# Minibinder variants against a putative transcriptional regulator from Pseudomonadota

The binder covers a mostly helical surface of its target, a putative transcriptional regulator from Pseudomonadota. At the centre lies a helix bearing serines, threonines and isoleucines, along with a tyrosine and two basic side chains. Around it are the acidic start of another helix and several more arginines and lysines.

Target sequence: MRQKKNSMILTEVELEFMSAVWQINGGTVRQVMAQLDADRDLAYTSASTILRILEQKNFLVSERSEKSFIYKPLIEKEDYQSTYLMNVSQKLFDNTPSAMVARLVDDENLTEDMLSEMRELLDRRLEKNAK

The starting design is a 69-residue minibinder with four helices: GLSEEEEDEAVDEEEMSMPPEQQQGAEEFGEALLETIERGEGSEERKRMFYAAKYSYQDLYQMYLAWQQ

Structure prediction before any mutation:
């Protein structure tokens, strides 16, 4: 366990838990566990440990409420999304966002409605820039 | 016996009562263990046992001390 890798990139389990916290906008350990998949075989102490790790990484902050901890997001979902996409763009796409977008639109699972939404977003941004 | 809510509260109270240095050690070991499991160095059975196991914070701290050696 030598070197702490980029702490801004969450592991799969850490992201699962952060997603649960973002969904409910904070909660107790038990409330976060309730947002996870029902077939997740998970002990309370394991969930509590993962949430404490996320606090140590500055993704969460905890507050004591009577006999329980309440965990709240310190990093917002949208901010994490932006940071992650910037890192992916740099590391995998040579800072070429159009290459990354090309990979997304090549996904055969995209519906025509989804593609229309993406086109509308681009059109609005281009109109803003034309000013 | 204790209700689920009372058991959860007992776990939280144990964490709150640990000296800060012991709590930090338990957290460092927990992070290292989680990273090892997620890199796939353990079997799927070992991952399942870890998530289902009821390790106390004192257990994690004792494992941290052994890991330091």
């Amino acid at each position: 366990m030598r070197q702490k890798k980029n702490s801004m990139i969450l592991t799969e389990v850490e992201l699962e838990f952060m997603s649960a916290v973002w969904q409910i906008n904070g909660g107790t350990v038990r409330q976060v566990m309730a947002q996870l998949d029902a077939d997740r075989d998970l002990a309370y102490t394991s969930a509590s440990t993962i949430l404490r790790i996320l606090e140590q990484k500055n993704f969460l902050v905890s507050e004591r409420s009577e006999k329980s901890f309440i965990y709240k997001p310190l990093i917002e979902k949208e901010d994490y999304q932006s940071t992650y996409l910037m890192n992916v763009s740099q590391k995998l796409f040579d800072n070429t966002p159009s290459a990354m977008v090309a990979r997304l639109v090549d996904d055969e699972n995209l519906t025509e409605d989804m593609l229309s939404e993406m086109r509308e977003l681009l059109d609005r941004r281009l109109e803003k820039n034309a000013k | 016996g204790l209700s689920e809510e009372e058991e959860d509260e007992a776990v939280d109270e144990e964490e709150m009562s640990m000296p800060p240095e012991q709590q930090q050690g338990a957290e460092e070991f927990g992070e290292a263990l989680l990273e090892t499991i997620e890199r796939g160095e353990g079997s799927e059975e070992r991952k399942r046992m870890f998530y289902a196991a009821k390790y106390s914070y004192q257990d994690l701290y004792q494992m941290y001390l052994a890991w330091q050696q």

All structures and binding outcomes here come from computer modelling, and none has been measured. Each trial mutates the template, meaning the best binder design so far.

1. The first trial pairs glutamate 35 to lysine with glutamate 38 to lysine, both in helix 2. Glu35 has no stable partner on the target, while Glu38 lies against target Thr11 and Val13, hydrogen-bonding to the threonine and to the valine's backbone. The variant is predicted to bind worse and is set aside. It cannot be placed reliably on the target, and this trial alone does not separate the two charge reversals.

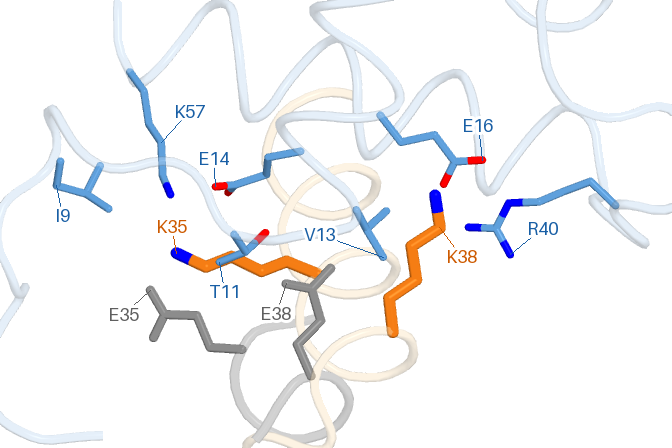
Glutamates 35 and 38 to lysine, overlaid on the template's pose near target Thr11, Val13 and Glu14, with old side chains gray, new ones orange and target residues blue. Dashes in these pictures mark polar contacts in a single prediction; some don't hold up in repeat predictions, and the text doesn't count them.

2. Methionine 16 to leucine alters a helix 1 residue that rests on target Arg64, Ser68 and Phe69. Predicted binding is weaker, so methionine stays. The variant's placement is uncertain, but a shorter, branched side chain may fit this patch less well than a flexible one.

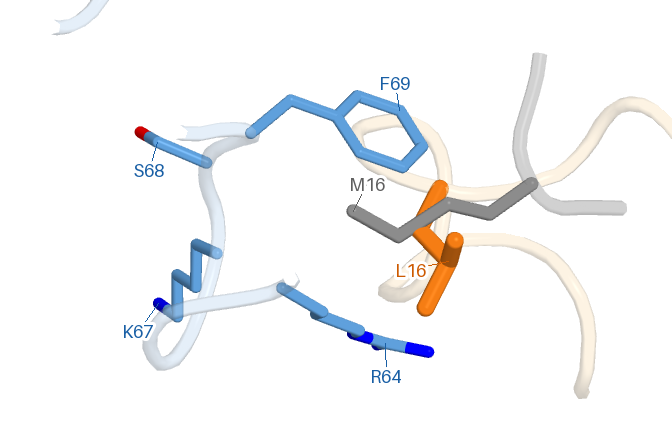
Methionine 16 to leucine, overlaid on the template's pose beside target Arg64, Ser68 and Phe69.

3. In helix 3, the mutation is tyrosine 51 to arginine. The tyrosine leans on target Leu42 and makes a backbone-to-backbone hydrogen bond with target Ala43. This variant scores below the template and gives no dependable model of the complex. Arginine could in principle keep the backbone bond, so the likelier cost is trading a ring for a charge beside a leucine.

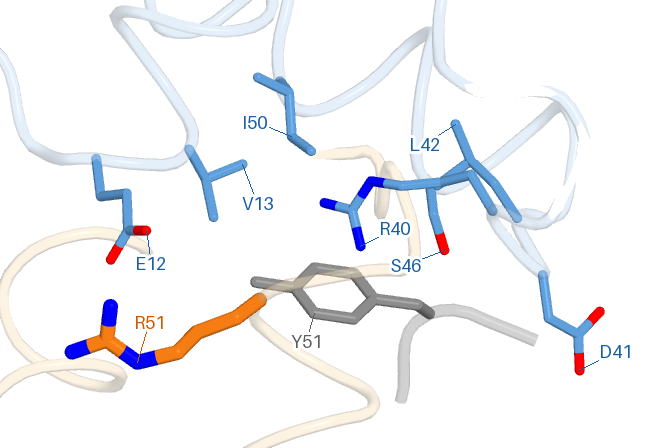
Tyrosine 51 to arginine, overlaid on the template's pose near target Val13, Arg40 and Leu42.

4. Glutamate 38 to tyrosine replaces the helix 2 residue that hydrogen-bonds to target Thr11 and Val13. The result is a poorer predicted binder, with no well-defined position on the target. A carboxylate suits the exposed backbone amides at the start of a helix, where Val13 sits, and a bulky phenol probably cannot stand in for it.

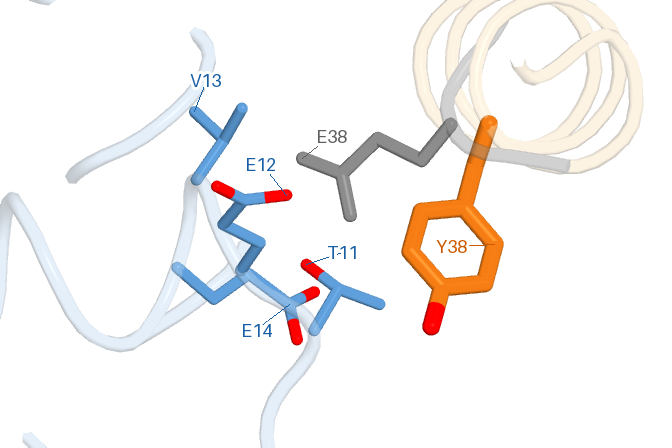
Glutamate 38 to tyrosine, overlaid on the template's pose by target Thr11, Glu12 and Val13.

5. Glutamate 31 to isoleucine comes with alanine 32 to serine, both in helix 2. Glu31 touches target Ile53 and forms a salt bridge with target Lys57, whereas Ala32 makes no lasting contact. Predicted binding is about the same, and the template is kept. The complex is too uncertain to show whether nonpolar contact makes up for the missing charge.

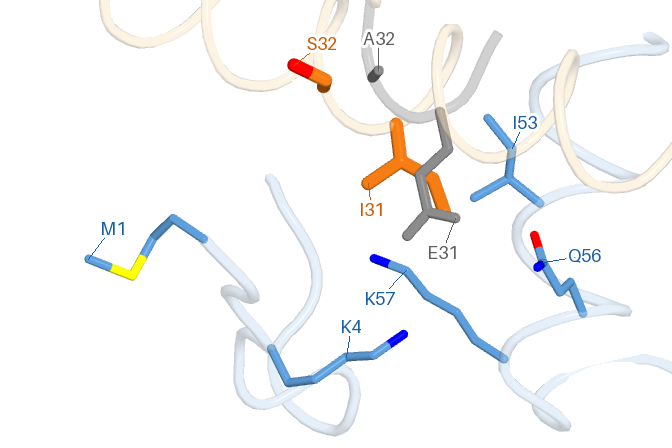
Glutamate 31 to isoleucine and alanine 32 to serine, with target Ile53, Gln56 and Lys57.

6. Glutamate 38 to lysine now appears alone, again removing the carboxylate beside target Thr11 and Val13. It is predicted to weaken binding, so it could account for trial 1 without any effect from position 35. No trustworthy pose emerges, but lysine's charged amine cannot accept hydrogen bonds, which fits the idea that this site favors an acceptor.

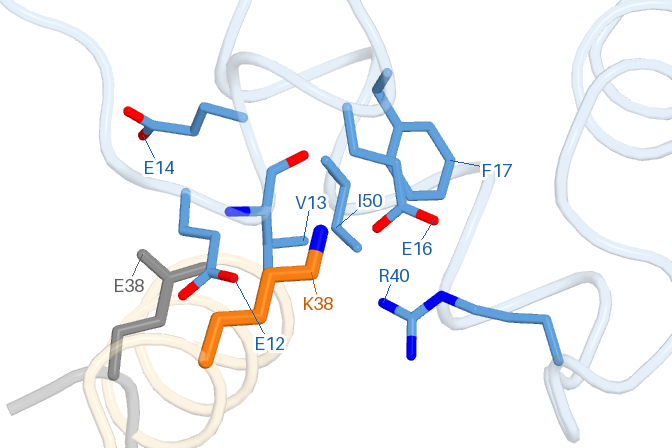
Glutamate 38 to lysine, overlaid on the template's pose near target Glu12, Val13 and Glu14.

7. Glutamate 31 to glutamine keeps the shape of the residue against target Ile53 and Lys57 but removes its charge. The variant scores below the template, and its docking is unresolved. Losing the salt bridge is a plausible cost. The isoleucine of trial 5 also lacks the charge, but may compensate through packing or through its accompanying serine.

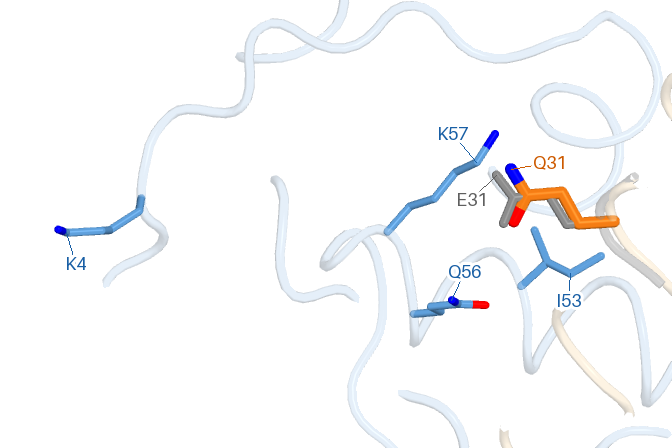
Glutamate 31 to glutamine, with target Ile53, Gln56 and Lys57.

8. Glutamate 27 to leucine changes a helix 2 residue that lies along target Arg52 and forms a salt bridge with it. The variant is predicted to bind far better and becomes the template. Leu27 still contacts Arg52, while binder Gln24 gains a hydrogen bond to target Gln56 and binder Tyr55 meets target Ser46. Binder Glu15 loses touch with target Phe69. Exposed salt bridges are often worth little, and covering the arginine's hydrocarbon stem with leucine probably pays more.

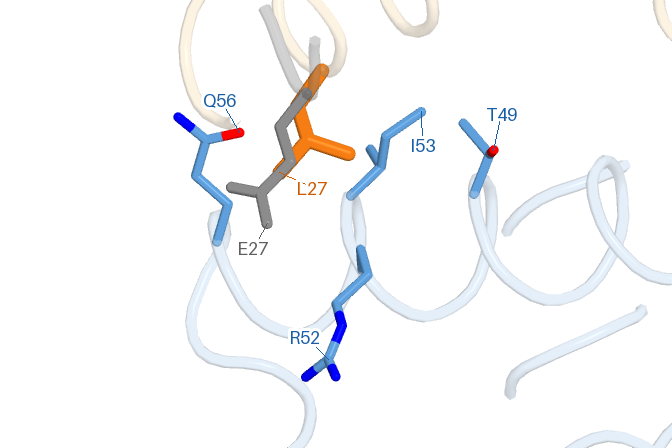
Glutamate 27 to leucine, with target Thr49, Arg52, Ile53 and Gln56.

9. Alanine 53 to glycine falls in the loop after helix 3, where the alanine only grazes target Ala43. Predicted binding is stronger, and the mutation is carried forward. The backbone of Gly53 hydrogen-bonds to target Ser46, binder Tyr57 reaches target Arg52, and binder Glu38 bonds to the backbone of target Glu12. Binder Tyr55 lets go of target Thr45. Glycine's conformational freedom may allow the loop to settle more comfortably against the central helix.

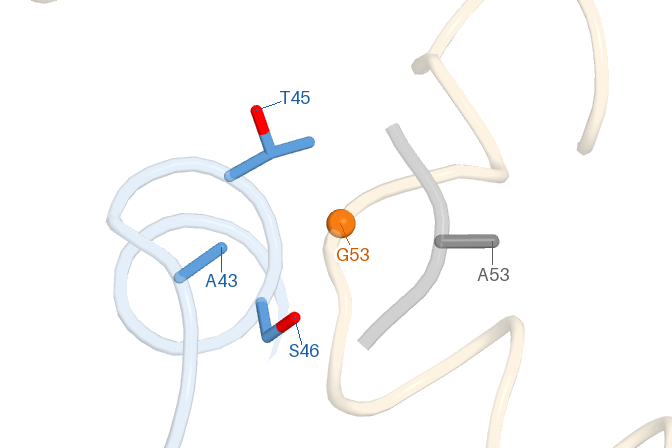
Alanine 53 to glycine, with the earlier binder overlaid on the new pose beside target Ala43, Thr45 and Ser46.

10. Helix 1 takes two mutations, glutamate 4 to alanine and glutamate 9 to aspartate. Glu4 forms a salt bridge with target Arg30, and Glu9 rests against target Lys67. The pair scores level with the template and is not kept. Ala4 has no stable contact and Asp9 only brushes the lysine. These peripheral contacts may matter little, or new ones may offset them, such as those of binder Leu27 with target Ile53 and Gln56.

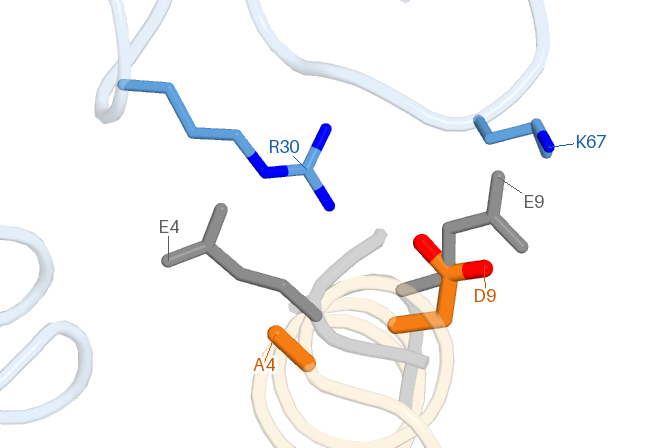
Glutamate 4 to alanine and glutamate 9 to aspartate, with target Arg30 and Lys67.

11. Glutamate 15 to phenylalanine, in helix 1, is combined with glycine 42 to valine, in a loop. Glu15 is salt-bridged to target Arg52, and Gly42 has no regular target contact. The variant is a better predicted binder, so both mutations enter the template. Phe15 lies against Arg52, binder Leu27 extends to target Ile53 and Gln56, and binder Leu34 meets target Ile50. Binder Met16 and Glu38 part from target Arg64 and Val13, respectively. Since Val42 stays out of the interface, the ring on the arginine is the likelier cause, though neither mutation is tested alone.

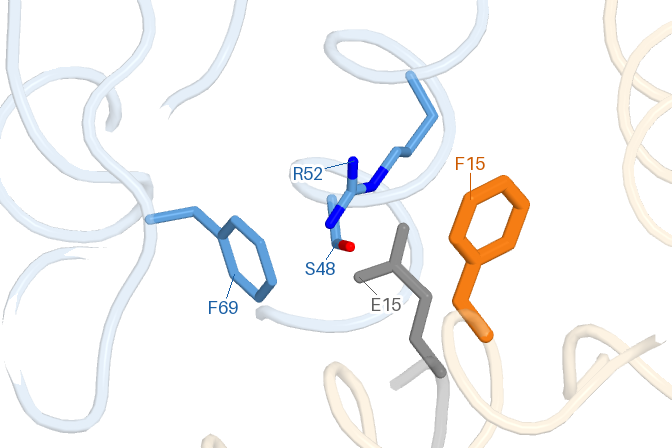
Glutamate 15 to phenylalanine, with target Ser48, Arg52 and Phe69.

12. Phenylalanine 15 to tyrosine adds a hydroxyl to the ring on target Arg52, while arginine 39 to glutamine changes a helix 2 residue outside the interface. Predicted binding is essentially unchanged, and the template stands. Tyr15 makes the same contact, suggesting that either ring serves.

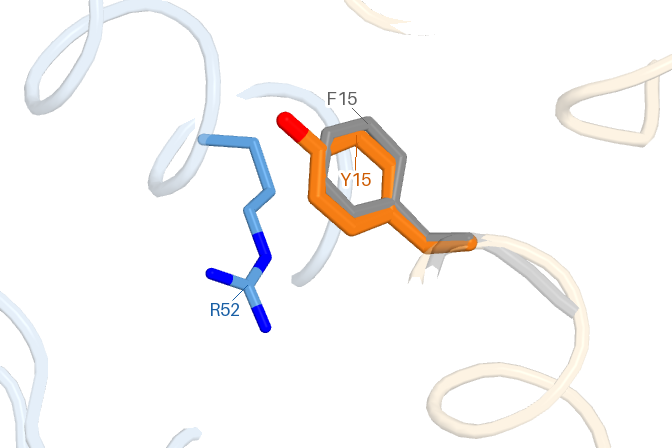
Phenylalanine 15 to tyrosine, beside target Arg52.

13. Leucine 27 to histidine puts a polar ring where the leucine touches target Arg52, Ile53 and Gln56. The variant is predicted to bind worse. His27 hydrogen-bonds to Gln56 but gives up the leucine's packing, and binder Leu34 shifts from target Ile50 to Val13. Although binder Glu38 regains bonds to target Thr11 and Val13, the added hydrogen bonds apparently do not repay the lost nonpolar contact.

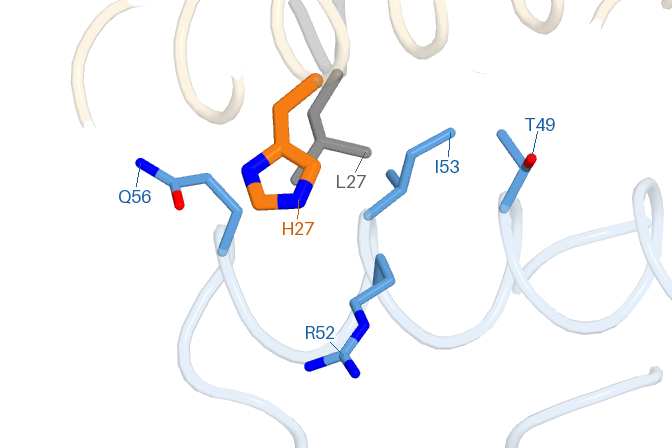
Leucine 27 to histidine, with target Arg52, Ile53 and Gln56.

14. Leucine 27 to aspartate returns an acid to that same patch of target Arg52, Ile53 and Gln56. This is predicted to weaken binding, so leucine remains. Asp27 forms a salt bridge with Arg52 and touches Gln56 but misses Ile53. Binder Glu13 and Glu31 also lose their salt bridges to target Arg64 and Lys57. With glutamate, histidine and aspartate all trailing leucine, the position seems to prefer a hydrophobic side chain.

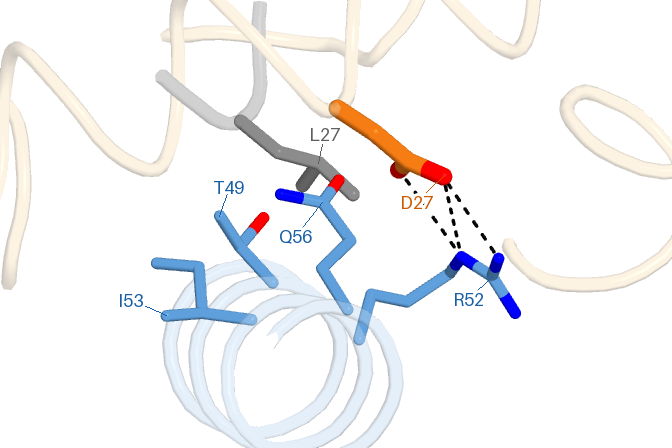
Leucine 27 to aspartate, with target Arg52, Ile53 and Gln56.

15. Valine 11 to phenylalanine in helix 1 accompanies phenylalanine 50 to histidine in helix 3. Val11 sits on target Tyr44 and Thr45, and Phe50 covers target Thr49 and Ile50. Together they score below the template. Phe11 keeps the valine's contacts and adds target Ser48, but His50 merely skims target Ser46, and binder Tyr57 loses its hydrogen bonds to Ser48. Lost hydrophobic cover at position 50, crowding at position 11, or both could be responsible.

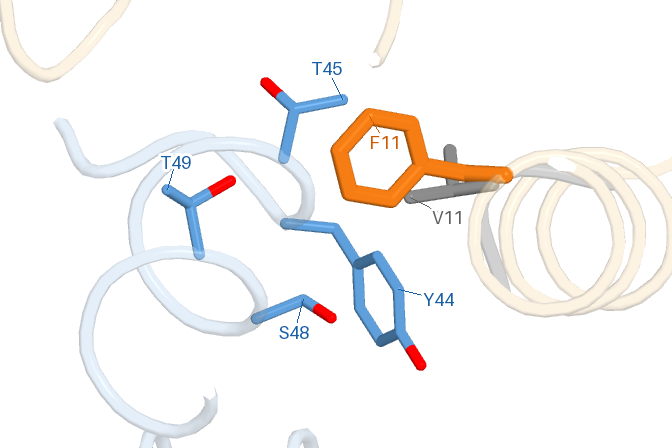
Valine 11 to phenylalanine, with target Tyr44, Thr45 and Ser48.

16. Tyrosine 57 to phenylalanine removes a hydroxyl in helix 4. The tyrosine lies over target Ser48, Thr49 and Arg52, hydrogen-bonding to the serine's side chain and to the backbone of both Ser48 and Thr49. The variant scores about even with the template and is not adopted. Phe57 keeps the packing without the hydrogen bonds, which therefore seem to add little.

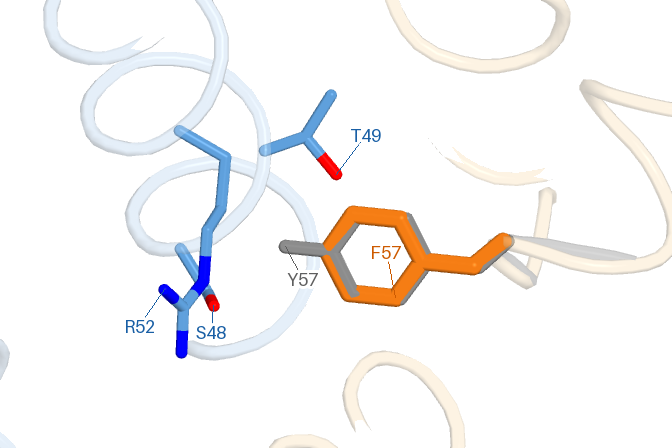
Tyrosine 57 to phenylalanine, with target Ser48, Thr49 and Arg52.

17. Tyrosine 57 to threonine takes the whole ring away from target Ser48, Thr49 and Arg52. Predicted binding again hardly moves, and tyrosine is retained. Thr57 makes no persistent contact, while binder Asp12 picks up a hydrogen bond to target Ser48. That may compensate in part, but the contacts do not fully explain the tolerance.

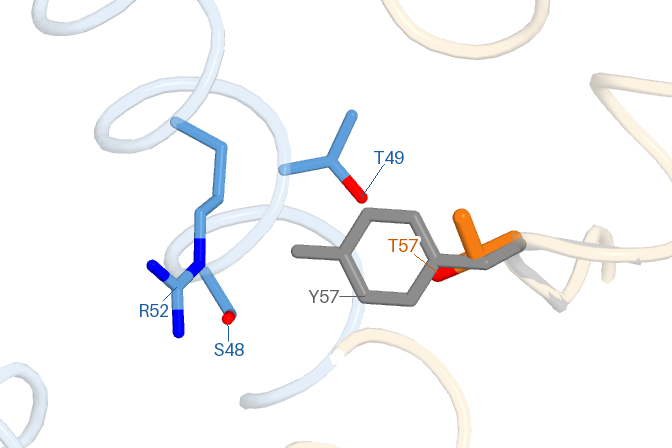
Tyrosine 57 to threonine, with target Ser48, Thr49 and Arg52.

The best design overall comes from trial 11 and carries glutamate 15 to phenylalanine, glutamate 27 to leucine, glycine 42 to valine and alanine 53 to glycine. It is predicted to bind far better than the start, and its interface is modelled with confidence.

Final sequence: GLSEEEEDEAVDEEFMSMPPEQQQGALEFGEALLETIERGEVSEERKRMFYAGKYSYQDLYQMYLAWQQ

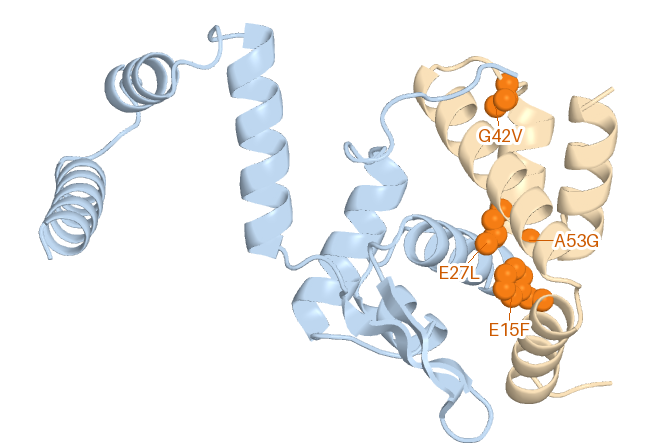
The whole final complex, with the target pale blue, the binder pale orange and the side chains that differ from the start as orange spheres.

The predictions favor a binder that lays nonpolar side chains over the target's central helix, even around the charged Arg52. The clearest case is leucine at binder position 27, against target Arg52, Ile53 and Gln56. Glycine is favored at binder position 53, in the loop near target Ser46. Paired mutations give less direct support for an aromatic ring at position 15 and for keeping binder Val11 and Phe50.

Around that centre, trials on the starting design favor binder Met16 by target Phe69, binder Tyr51 on target Leu42, and binder Glu38 by target Thr11. They also prefer glutamate to glutamine at position 31, opposite target Lys57. Binder positions 4, 9 and 57 appear tolerant of the changes tried. The choices to avoid, on these predictions, are an acid or histidine at 27, lysine or tyrosine at 38, arginine at 51 and leucine at 16.